# Tuning an antibody Fv against an ArsR-type helix-turn-helix protein

The target, an HTH arsR-type domain-containing protein from Candidatus Bathyarchaeota (possibly one domain of it): MTLQTSQQKMCFALNNPIRCWIIELLKSNSALSSHDLSNLLHISLGKCHYHLDNLTDLVKQDHENRYFLSKEGLKAFHLLVQT

The starting Fv: VH: DVQLQESGPSLVKPSQTLSLTCSVTGDSNFYDYWSWIRKFPGNRLEYMGYVDALDFALYNPSLKSRISITRDTSKNQYYLDLNSVTTEDTATYYCANSGKGYWGQGTLVTVSA VL: DIVLTQSPATLSVTPGNSVSLSCRASQSITNLLHWYQQKSHESPRLLIKYASRLESGIPSRFSGSGSGTDFTLSINSVETEDFGMYFCQQSIRLLFTFGGGTKLEIK

Predicted starting complex, target first:
Amino acid sequence: MTLQTSQQKMCFALNNPIRCWIIELLKSNSALSSHDLSNLLHISLGKCHYHLDNLTDLVKQDHENRYFLSKEGLKAFHLLVQT
Amino acid sequence: DVQLQESGPSLVKPSQTLSLTCSVTGDSNFYDYWSWIRKFPGNRLEYMGYVDALDFALYNPSLKSRISITRDTSKNQYYLDLNSVTTEDTATYYCANSGKGYWGQGTLVTVSA
Amino acid sequence: DIVLTQSPATLSVTPGNSVSLSCRASQSITNLLHWYQQKSHESPRLLIKYASRLESGIPSRFSGSGSGTDFTLSINSVETEDFGMYFCQQSIRLLFTFGGGTKLEIK
């Protein structure tokens, strides 16, 4: 399987605890800005954007630049809850 | 903005199934999820569970075998079914949009013989 | 389960005075603590998200503070419309839990 498949992208994203936390926080708290996420995770804004860039297909932004889960992001959350 | 309204019976007999409907109007987003929350006499709140846009539901373990939360997207309606009720299920039942902090008006359901 | 303990259970106040309501979590919830107001025969109304973020349309006399396990809702110069129940709610973990509430009543 290639890194381009939806399942491979999800496995890569979930193989990091910060990105798993981002998925869970966006489910529990809906839309959050990158500033909100960096504060909640106790990481720099730059590191937060690095992880958000690795979640490109799993998260979206609204018109106020707040992040929320895409359809694939919801599937990722369901996978996390199952394990 | 989103408006929520609960509907269903106000009186249910023990051992029966409590069935409530949440009707939603206004704008909603794919990432929204819809919760059922109840307030017991004495003001204790209990989060019962939710259903999301992919029909995934998660339930409070205290209710796990008795509860079902479902939706009908064509009607923009969300449903609570609680089986085998007892008088301890007497409460005001609310539906809520958990992401936006919006709640319905609530509906009092009394379980009595 | 994350237990939220609110105190006092009842708080009597003369309009115009200031009050503070406490919510304590059984474990750290960072700032993922929200405050709701519920007046008689009404649905809960979100006042404050994330411990200190005042919701749009909520009067500035309301404020929130705290992080970790100890949180405070403050009301400066209580108005007659402020009487009712106040609940805290955590959102660090689904399924959400609520505090037992504080009743704010006229003295």
């Amino acid at each position: 399987m290639t890194l381009q498949t939806s399942q491979q992208k999800m496995c890569f994203a979930l193989n990091n605890p910060i990105r798993c936390w981002i998925i869970e926080l966006l489910k529990s708290n809906s839309a959050l800005s990158s500033h909100d996420l960096s504060n909640l995770l106790h990481i720099s804004l730059g590191k937060c954007h690095y992880h958000l860039d690795n979640l490109t297909d799993l998260v979206k932004q609204d018109h106020e630049n707040r992040y929320f889960l895409s359809k694939e992001g919801l599937k990722a959350f369901h996978l996390l809850v199952q394990t | 903005d989103v408006q929520l309204q609960e509907s269903g019976p106000s009186l249910v007999k023990p051992s029966q199934t409590l069935s409530l409907t949440c009707s939603v109007t206004g704008d909603s987003n794919f990432y929204d999820y819809w919760s059922w929350i109840r307030k017991f006499p004495g003001n204790r709140l209990e989060y019962m569970g939710y259903v999301d846009a992919l029909d995934f539901a998660l339930y409070n373990p205290s209710l796990k075998s008795r509860i079902s939360i479902t939706r009908d997207t064509s009607k923009n309606q969300y449903y609570l079914d609680l089986n085998s009720v007892t008088t301890e299920d007497t409460a005001t039942y609310y539906c809520a949009n958990s992401g936006k902090g919006y709640w319905g008006q609530g509906t009092l359901v009394t379980v009595s013989a | 389960d994350i237990v939220l303990t609110q105190s006092p259970a009842t708080l009597s106040v003369t309009p115009g005075n200031s009050v503070s309501l406490s919510c304590r979590a059984s474990q750290s919830i960072t700032n993922l603590l929200h405050w709701y107001q519920q007046k008689s025969h009404e649905s809960p109304r979100l006042l404050i998200k994330y411990a200190s973020r005042l919701e749009s349309g909520i009067p500035s006399r309301f404020s929130g503070s705290g992080s970790g396990t100890d949180f405070t809702l403050s009301i400066n110069s209580v108005e007659t419309e402020d009487f009712g129940m106040y609940f805290c709610q955590q959102s660090i973990r689904l399924l959400f839990t609520f505090g037992g509430g504080t009743k704010l009543e006229i003295k």

Numbering runs sequentially along each chain. Binder residues carry VH or VL, and residues without a chain label belong to the target.

The site was mostly helical. VH covered Phe68 on a strand and the helix bearing Lys71, Leu74, His78 and Val81, while VL reached Asn29 and Leu40. Both chains met at Lys27 and Ser28.

All structures and binding changes here were computed, and none was measured at the bench. Each trial altered the template, meaning the best design up to that point.

## 1. VH L54F / VL L32I

VH Leu54 packed against Lys71, Leu74 and His78, and VL Leu32 against Leu40. Given these substitutions, the binder was predicted to bind worse, so the starting design remained the template.

VL Ile32 still reached Leu40, and VL Arg93 gained a salt bridge to Glu24. However, VH Phe54 lost His78 and VH Phe30 lost Leu74, suggesting that the larger ring fitted poorly along the helix.

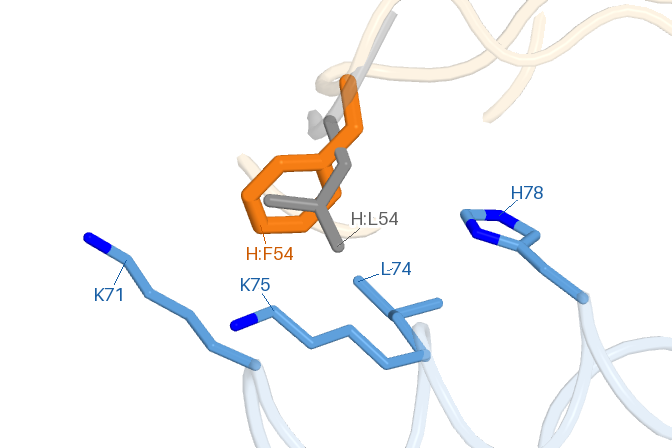
VH L54F beside Lys71, Leu74, Lys75 and His78, with the old side chain gray, the new one orange and target residues blue. Here and below, any dashes link polar atoms that lie close in one sampled model; the discussion ignores those that don't recur across predictions.

## 2. VH F30Y / VL I92L

VH Phe30 lay against Ser70, Lys71 and Leu74, while VL Ile92 only grazed Ser28. According to the prediction, this variant bound better, and it became the template.

VH Tyr30 kept the old packing, extended it to Phe68 and Leu69, and hydrogen-bonded to the Leu69 backbone. VL Leu92 made only light contacts. Tyrosine's added hydroxyl, which can pair with an exposed strand backbone, may have outweighed the hydrogen bond lost between VH Tyr33 and the Lys27 backbone.

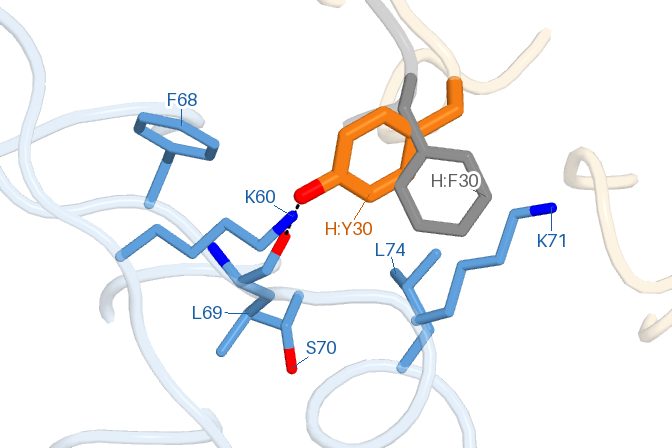
VH F30Y with Lys60, Phe68, Leu69, Ser70, Lys71 and Leu74.

## 3. VH L54P / VL F96L

VH Leu54 rested on Leu74, and VL Phe96 on Ser28. Basically, this pair pushed predicted binding sharply downward, and neither change was kept.

VH Pro54 merely brushed His78, and VL Leu96 had no stable contact. VH Tyr30 lost Phe68, Ser70 and its backbone hydrogen bond as VH Tyr31 moved onto that stretch. Proline's rigid backbone may have disturbed the neighboring loops.

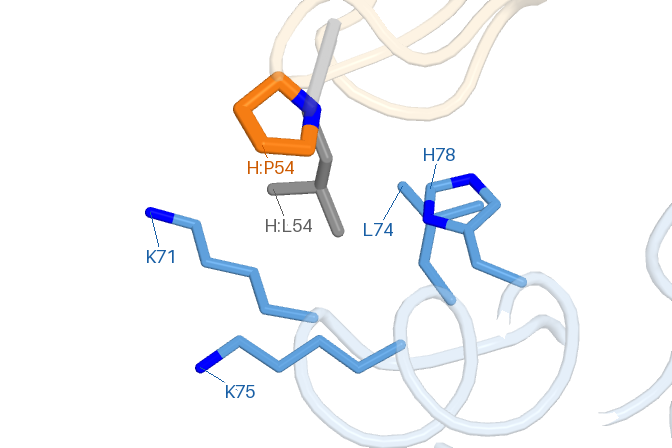
VH L54P with Lys71, Leu74, Lys75 and His78.

## 4. VH Y33F / VL T30K

VH Tyr33 packed on Lys27 and hydrogen-bonded to the Ser28 backbone; VL Thr30 touched Leu40. The takeaway was that predicted binding improved, and both substitutions entered the template.

VH Phe33 gave up the hydrogen bond but stayed on Lys27. VL Lys30 packed against Leu40 and His42, hydrogen-bonding to the former's backbone and to the latter. Its long, amine-tipped side chain plausibly reached partners that threonine could not.

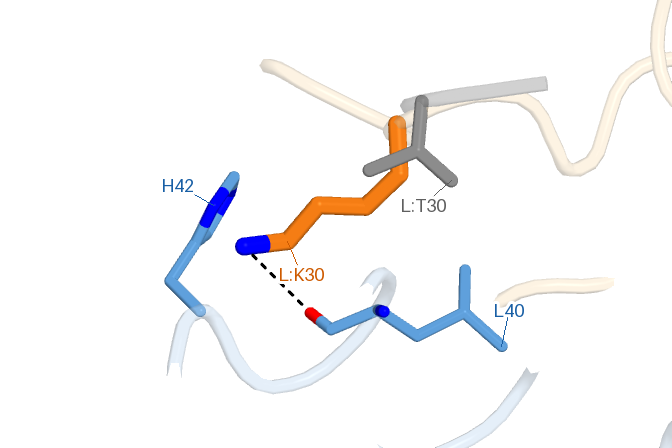
VL T30K with Leu40 and His42.

## 5. VL N31T/S91I

VL Asn31 skimmed Leu40, and VL Ser91 hydrogen-bonded to Asn29 through both backbone and side chain. What happened to modelled binding was that it fell steeply, leaving the template unchanged.

VL Thr31 remained peripheral. VL Ile91, lacking a hydroxyl, kept only the backbone bond, and across the interface VH Tyr30 lost its bond to Leu69. A bulky hydrophobic group beside polar Asn29 may have shifted the whole Fv.

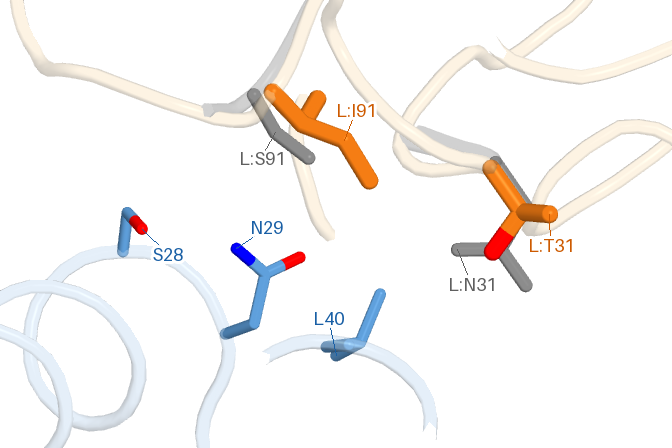
VL S91I and N31T with Ser28, Asn29 and Leu40.

## 6. VH S98K / VL L94F

VH Ser98 lay at the fringe of Ser30, and VL Leu94 packed on Lys27 and Ser28. With these substitutions, the binder was expected to bind far worse, and the template stayed.

VH Lys98 only grazed Ser28, while VL Phe94 made no consistent contact. Both side chains grew without finding a partner, so there may have been too little room near Ser28.

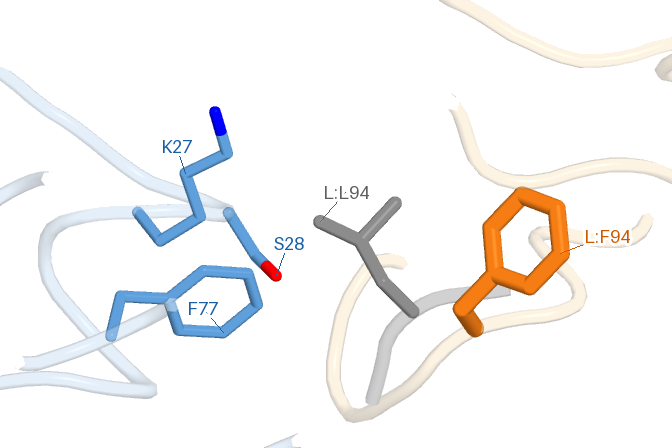
VL L94F with Lys27, Ser28 and Phe77.

## 7. VH Y30M/Y31W

VH Tyr30 contacted Phe68, Ser70, Lys71, Leu74 and the Leu69 backbone; VH Tyr31 leaned on Phe68. The prediction had this variant binding worse than the template, so it was dropped.

VH Trp31 retained Phe68, but VH Met30 kept only a faint touch on Leu74. Methionine offers neither a flat ring nor a hydroxyl, which probably explains the lost contacts.

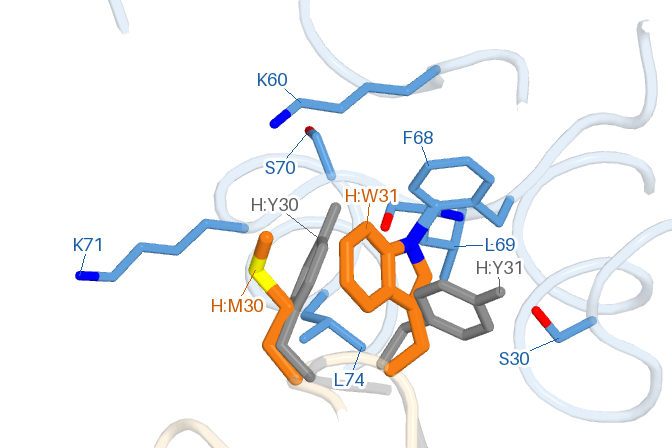
VH Y30M and Y31W with Ser30, Lys60, Phe68, Leu69, Ser70, Lys71 and Leu74.

## 8. VH L54V / VL H34Y

In this template, VH Leu54 packed on Leu74 and Lys75, and VL His34 was only just in reach of Asn29. In short, the pair moved predicted binding downward and was not carried forward.

VH Val54 kept Leu74 and traded Lys75 for Lys71, while VL Tyr34 stayed marginal. These modest changes did not clearly explain the decline.

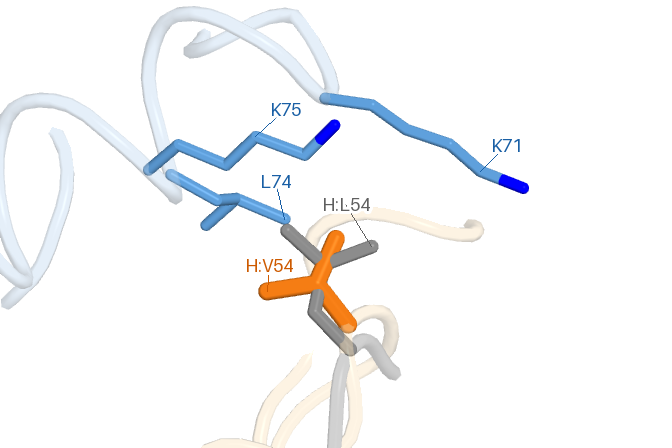
VH L54V with Lys71, Leu74 and Lys75.

## 9. VH D52L/L54Q

VH Asp52 formed a salt bridge with Lys27, and nearby VH Leu54 lay on Leu74 and Lys75. The upshot was that predicted binding deteriorated greatly, and the template stood.

The variant could not be placed on the target reliably, so its contacts were unknown. Leucine cannot balance the charge of Lys27, and glutamine is a polar partner for Leu74; either mismatch could have contributed.

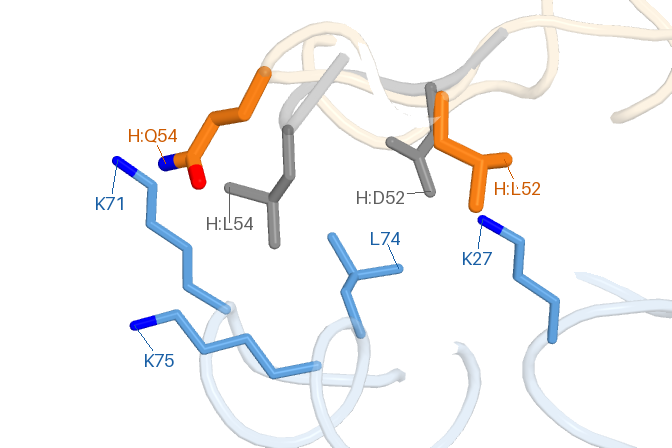
VH L54Q and D52L, laid onto the template's pose, with Lys27, Lys71, Leu74 and Lys75.

## 10. VH Y50F/F56T

VH Tyr50 packed on Lys27, and VH Phe56 on His78. What modelled binding did here was go down, so both original residues stayed.

Both replacements reached Phe77 while keeping the old partners, and VH Thr56 hydrogen-bonded to His78. Elsewhere, VL Ser91 gained a bond to Ser28 and VL Tyr50 lost one to Asn29. The added contacts made the result hard to explain, though threonine may have covered the helix less well than a ring.

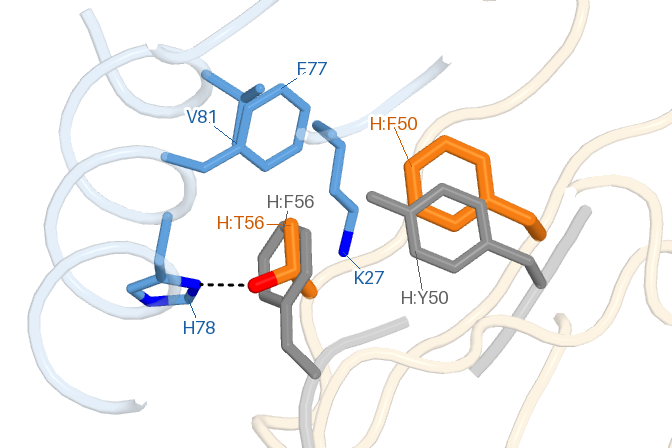
VH F56T and Y50F with Lys27, Phe77, His78 and Val81.

## 11. VL Y50D/L94S

VL Tyr50 packed on Asn29 and hydrogen-bonded to its backbone; VL Leu94 lay against Lys27 and Ser28. Given this pair, the binder was predicted to bind better, making it the new template.

VL Asp50 had no lasting contact, and VL Phe96 eased off Ser28. However, VL Ser94 bonded to Ser28 through its backbone, VL Arg93 gained Trp21, and VH Tyr31 gained Ser30. A small residue at VL 94 may have let the loop settle closer, consistent with phenylalanine's poor fit in trial 6, although neither change was tested alone.

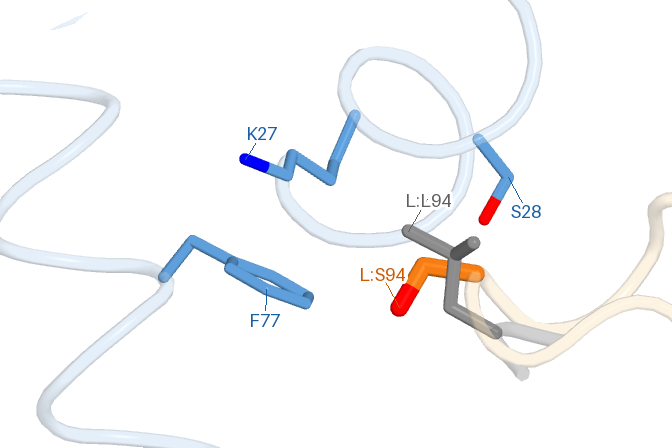
VL L94S with Lys27, Ser28 and Phe77.

## 12. VH F56M/G99D

VH Phe56 now covered His78 and Val81, and VH Gly99 sat at the edge of Ser30. By the prediction, this variant bound far worse than the template and was discarded.

VH Asp99 hydrogen-bonded to Ser30, but VH Met56 lost Val81, VH Leu54 lost His78, and VH Tyr31 lost Ser30. The new bond apparently could not offset thinner packing, or the cost of replacing a flexible glycine.

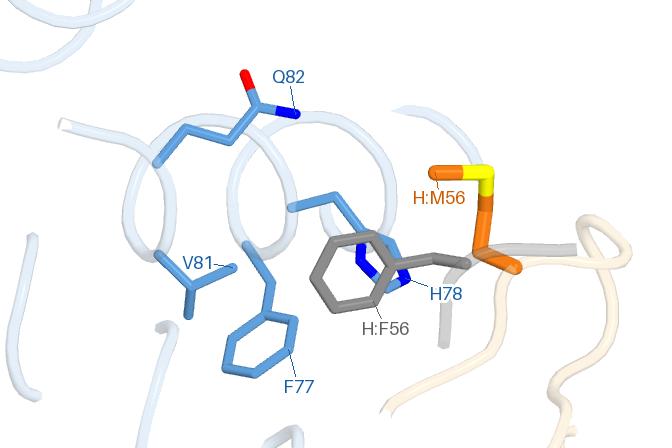
VH F56M with Phe77, His78, Val81 and Gln82.

## 13. VH L54I / VL F96L

VH Leu54 contacted Leu74 and His78, while VL Phe96 barely reached Ser28. Essentially, these substitutions drove predicted binding far down, and the template was retained.

VH Ile54 exchanged His78 for Lys75, VH Asp52 lost its hydrogen bond to His78, and VL Leu96 made no stable contact. VL F96L also accompanied the large drop in trial 3, so that ring may support the Fv's own structure.

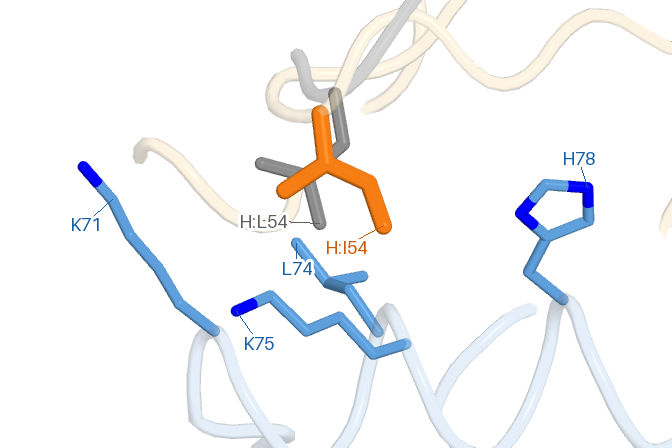
VH L54I with Lys71, Leu74, Lys75 and His78.

## 14. VH S98N / VL K30M

VH Ser98 grazed Ser30, and VL Lys30 packed on Leu40 and hydrogen-bonded to its backbone. The takeaway was that computed binding weakened, and neither substitution was adopted.

VL Met30 packed on Leu40 and His42 without the hydrogen bond, suggesting that lysine's amine mattered beyond its length. VH Asn98 had no steady partner and VH Tyr31 lost Ser30, so the heavy chain may have shared the blame.

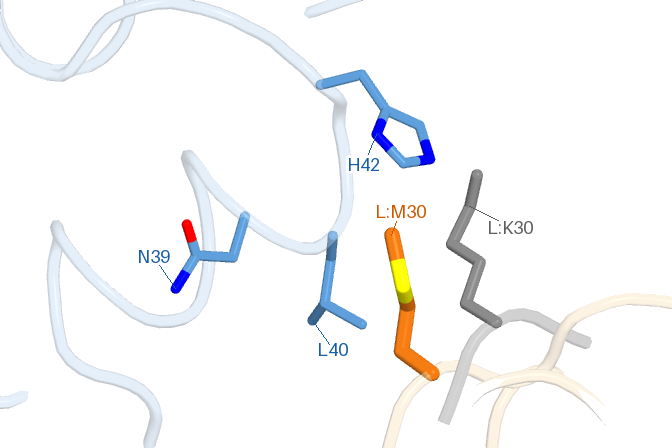
VL K30M with Asn39, Leu40 and His42.

## 15. VH L54T/G99D

VH Leu54 spanned Leu74 and His78, and VH Gly99 lightly touched Ser30. What happened to predicted binding was that it dropped a long way, so the template held.

VH Thr54 kept only Leu74, probably being too short to span both. VH Asp99 bonded to Ser30, but its presence in another large decline, as in trial 12, made it a suspect too.

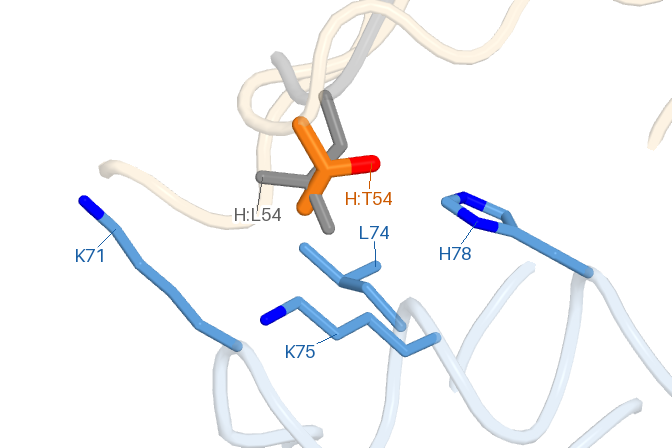
VH L54T with Lys71, Leu74, Lys75 and His78.

## 16. VH F56L/G99P

VH Phe56 packed on His78 and Val81, and VH Gly99 bordered Ser30. With this pair, the binder was expected to bind much worse, and the template was again kept.

VH Leu56 lost Val81, as methionine had. VH Pro99 gained packing on Asn29 and Ser30, but may have forced an unfavorable shape on the short CDR-H3 loop.

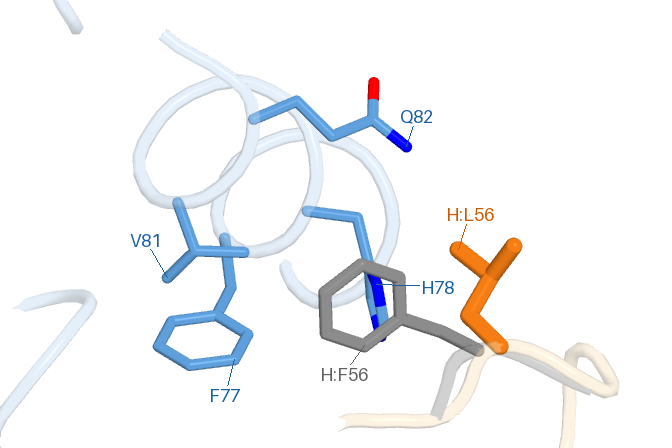
VH F56L with Phe77, His78, Val81 and Gln82.

## The resulting design

The best design came from trial 11: VH: DVQLQESGPSLVKPSQTLSLTCSVTGDSNYYDFWSWIRKFPGNRLEYMGYVDALDFALYNPSLKSRISITRDTSKNQYYLDLNSVTTEDTATYYCANSGKGYWGQGTLVTVSA VL: DIVLTQSPATLSVTPGNSVSLSCRASQSIKNLLHWYQQKSHESPRLLIKDASRLESGIPSRFSGSGSGTDFTLSINSVETEDFGMYFCQQSLRSLFTFGGGTKLEIK

It carried VH F30Y/Y33F and VL T30K/Y50D/I92L/L94S. Its interface was modelled with confidence, and its predicted binding was far better than that of the starting Fv.

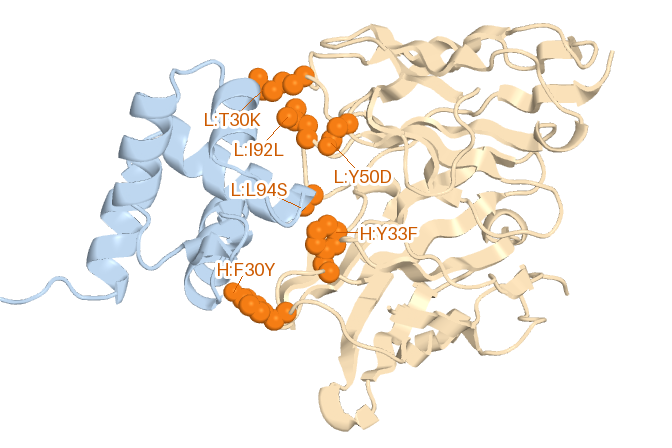
The final complex, with the target pale blue, the binder pale orange and side chains that differ from the start as orange spheres.

## What this target wants from a binder

Substitutions always came in pairs, so individual preferences are inferences. On the heavy chain, the predictions favor tyrosine at VH 30, packing from Phe68 to Leu74 and bonding to the Leu69 backbone, with an aromatic VH 31 on Phe68. They favor leucine at VH 54 and phenylalanine at VH 56 to cover Leu74, His78 and Val81. Lys27 suits an acidic VH Asp52, flanked by rings at VH 33 and VH 50.

On the light chain, they favor polar anchors: VL Lys30 for the Leu40 backbone, VL Ser91 for Asn29, VL Arg93 for Glu24, and a small VL Ser94 beside Ser28. VL Leu32 and VL Leu92 add packing on Leu40 and Trp21, respectively.

The predictions argue against bulk at VL 91, VL 94, VH 98 and VH 99, against replacing VH Asp52 or VH Leu54, and against losing the ring at VH 30, VH 56 or VL 96. An extra hydrogen bond did not ensure better predicted binding, particularly when existing packing was lost with it.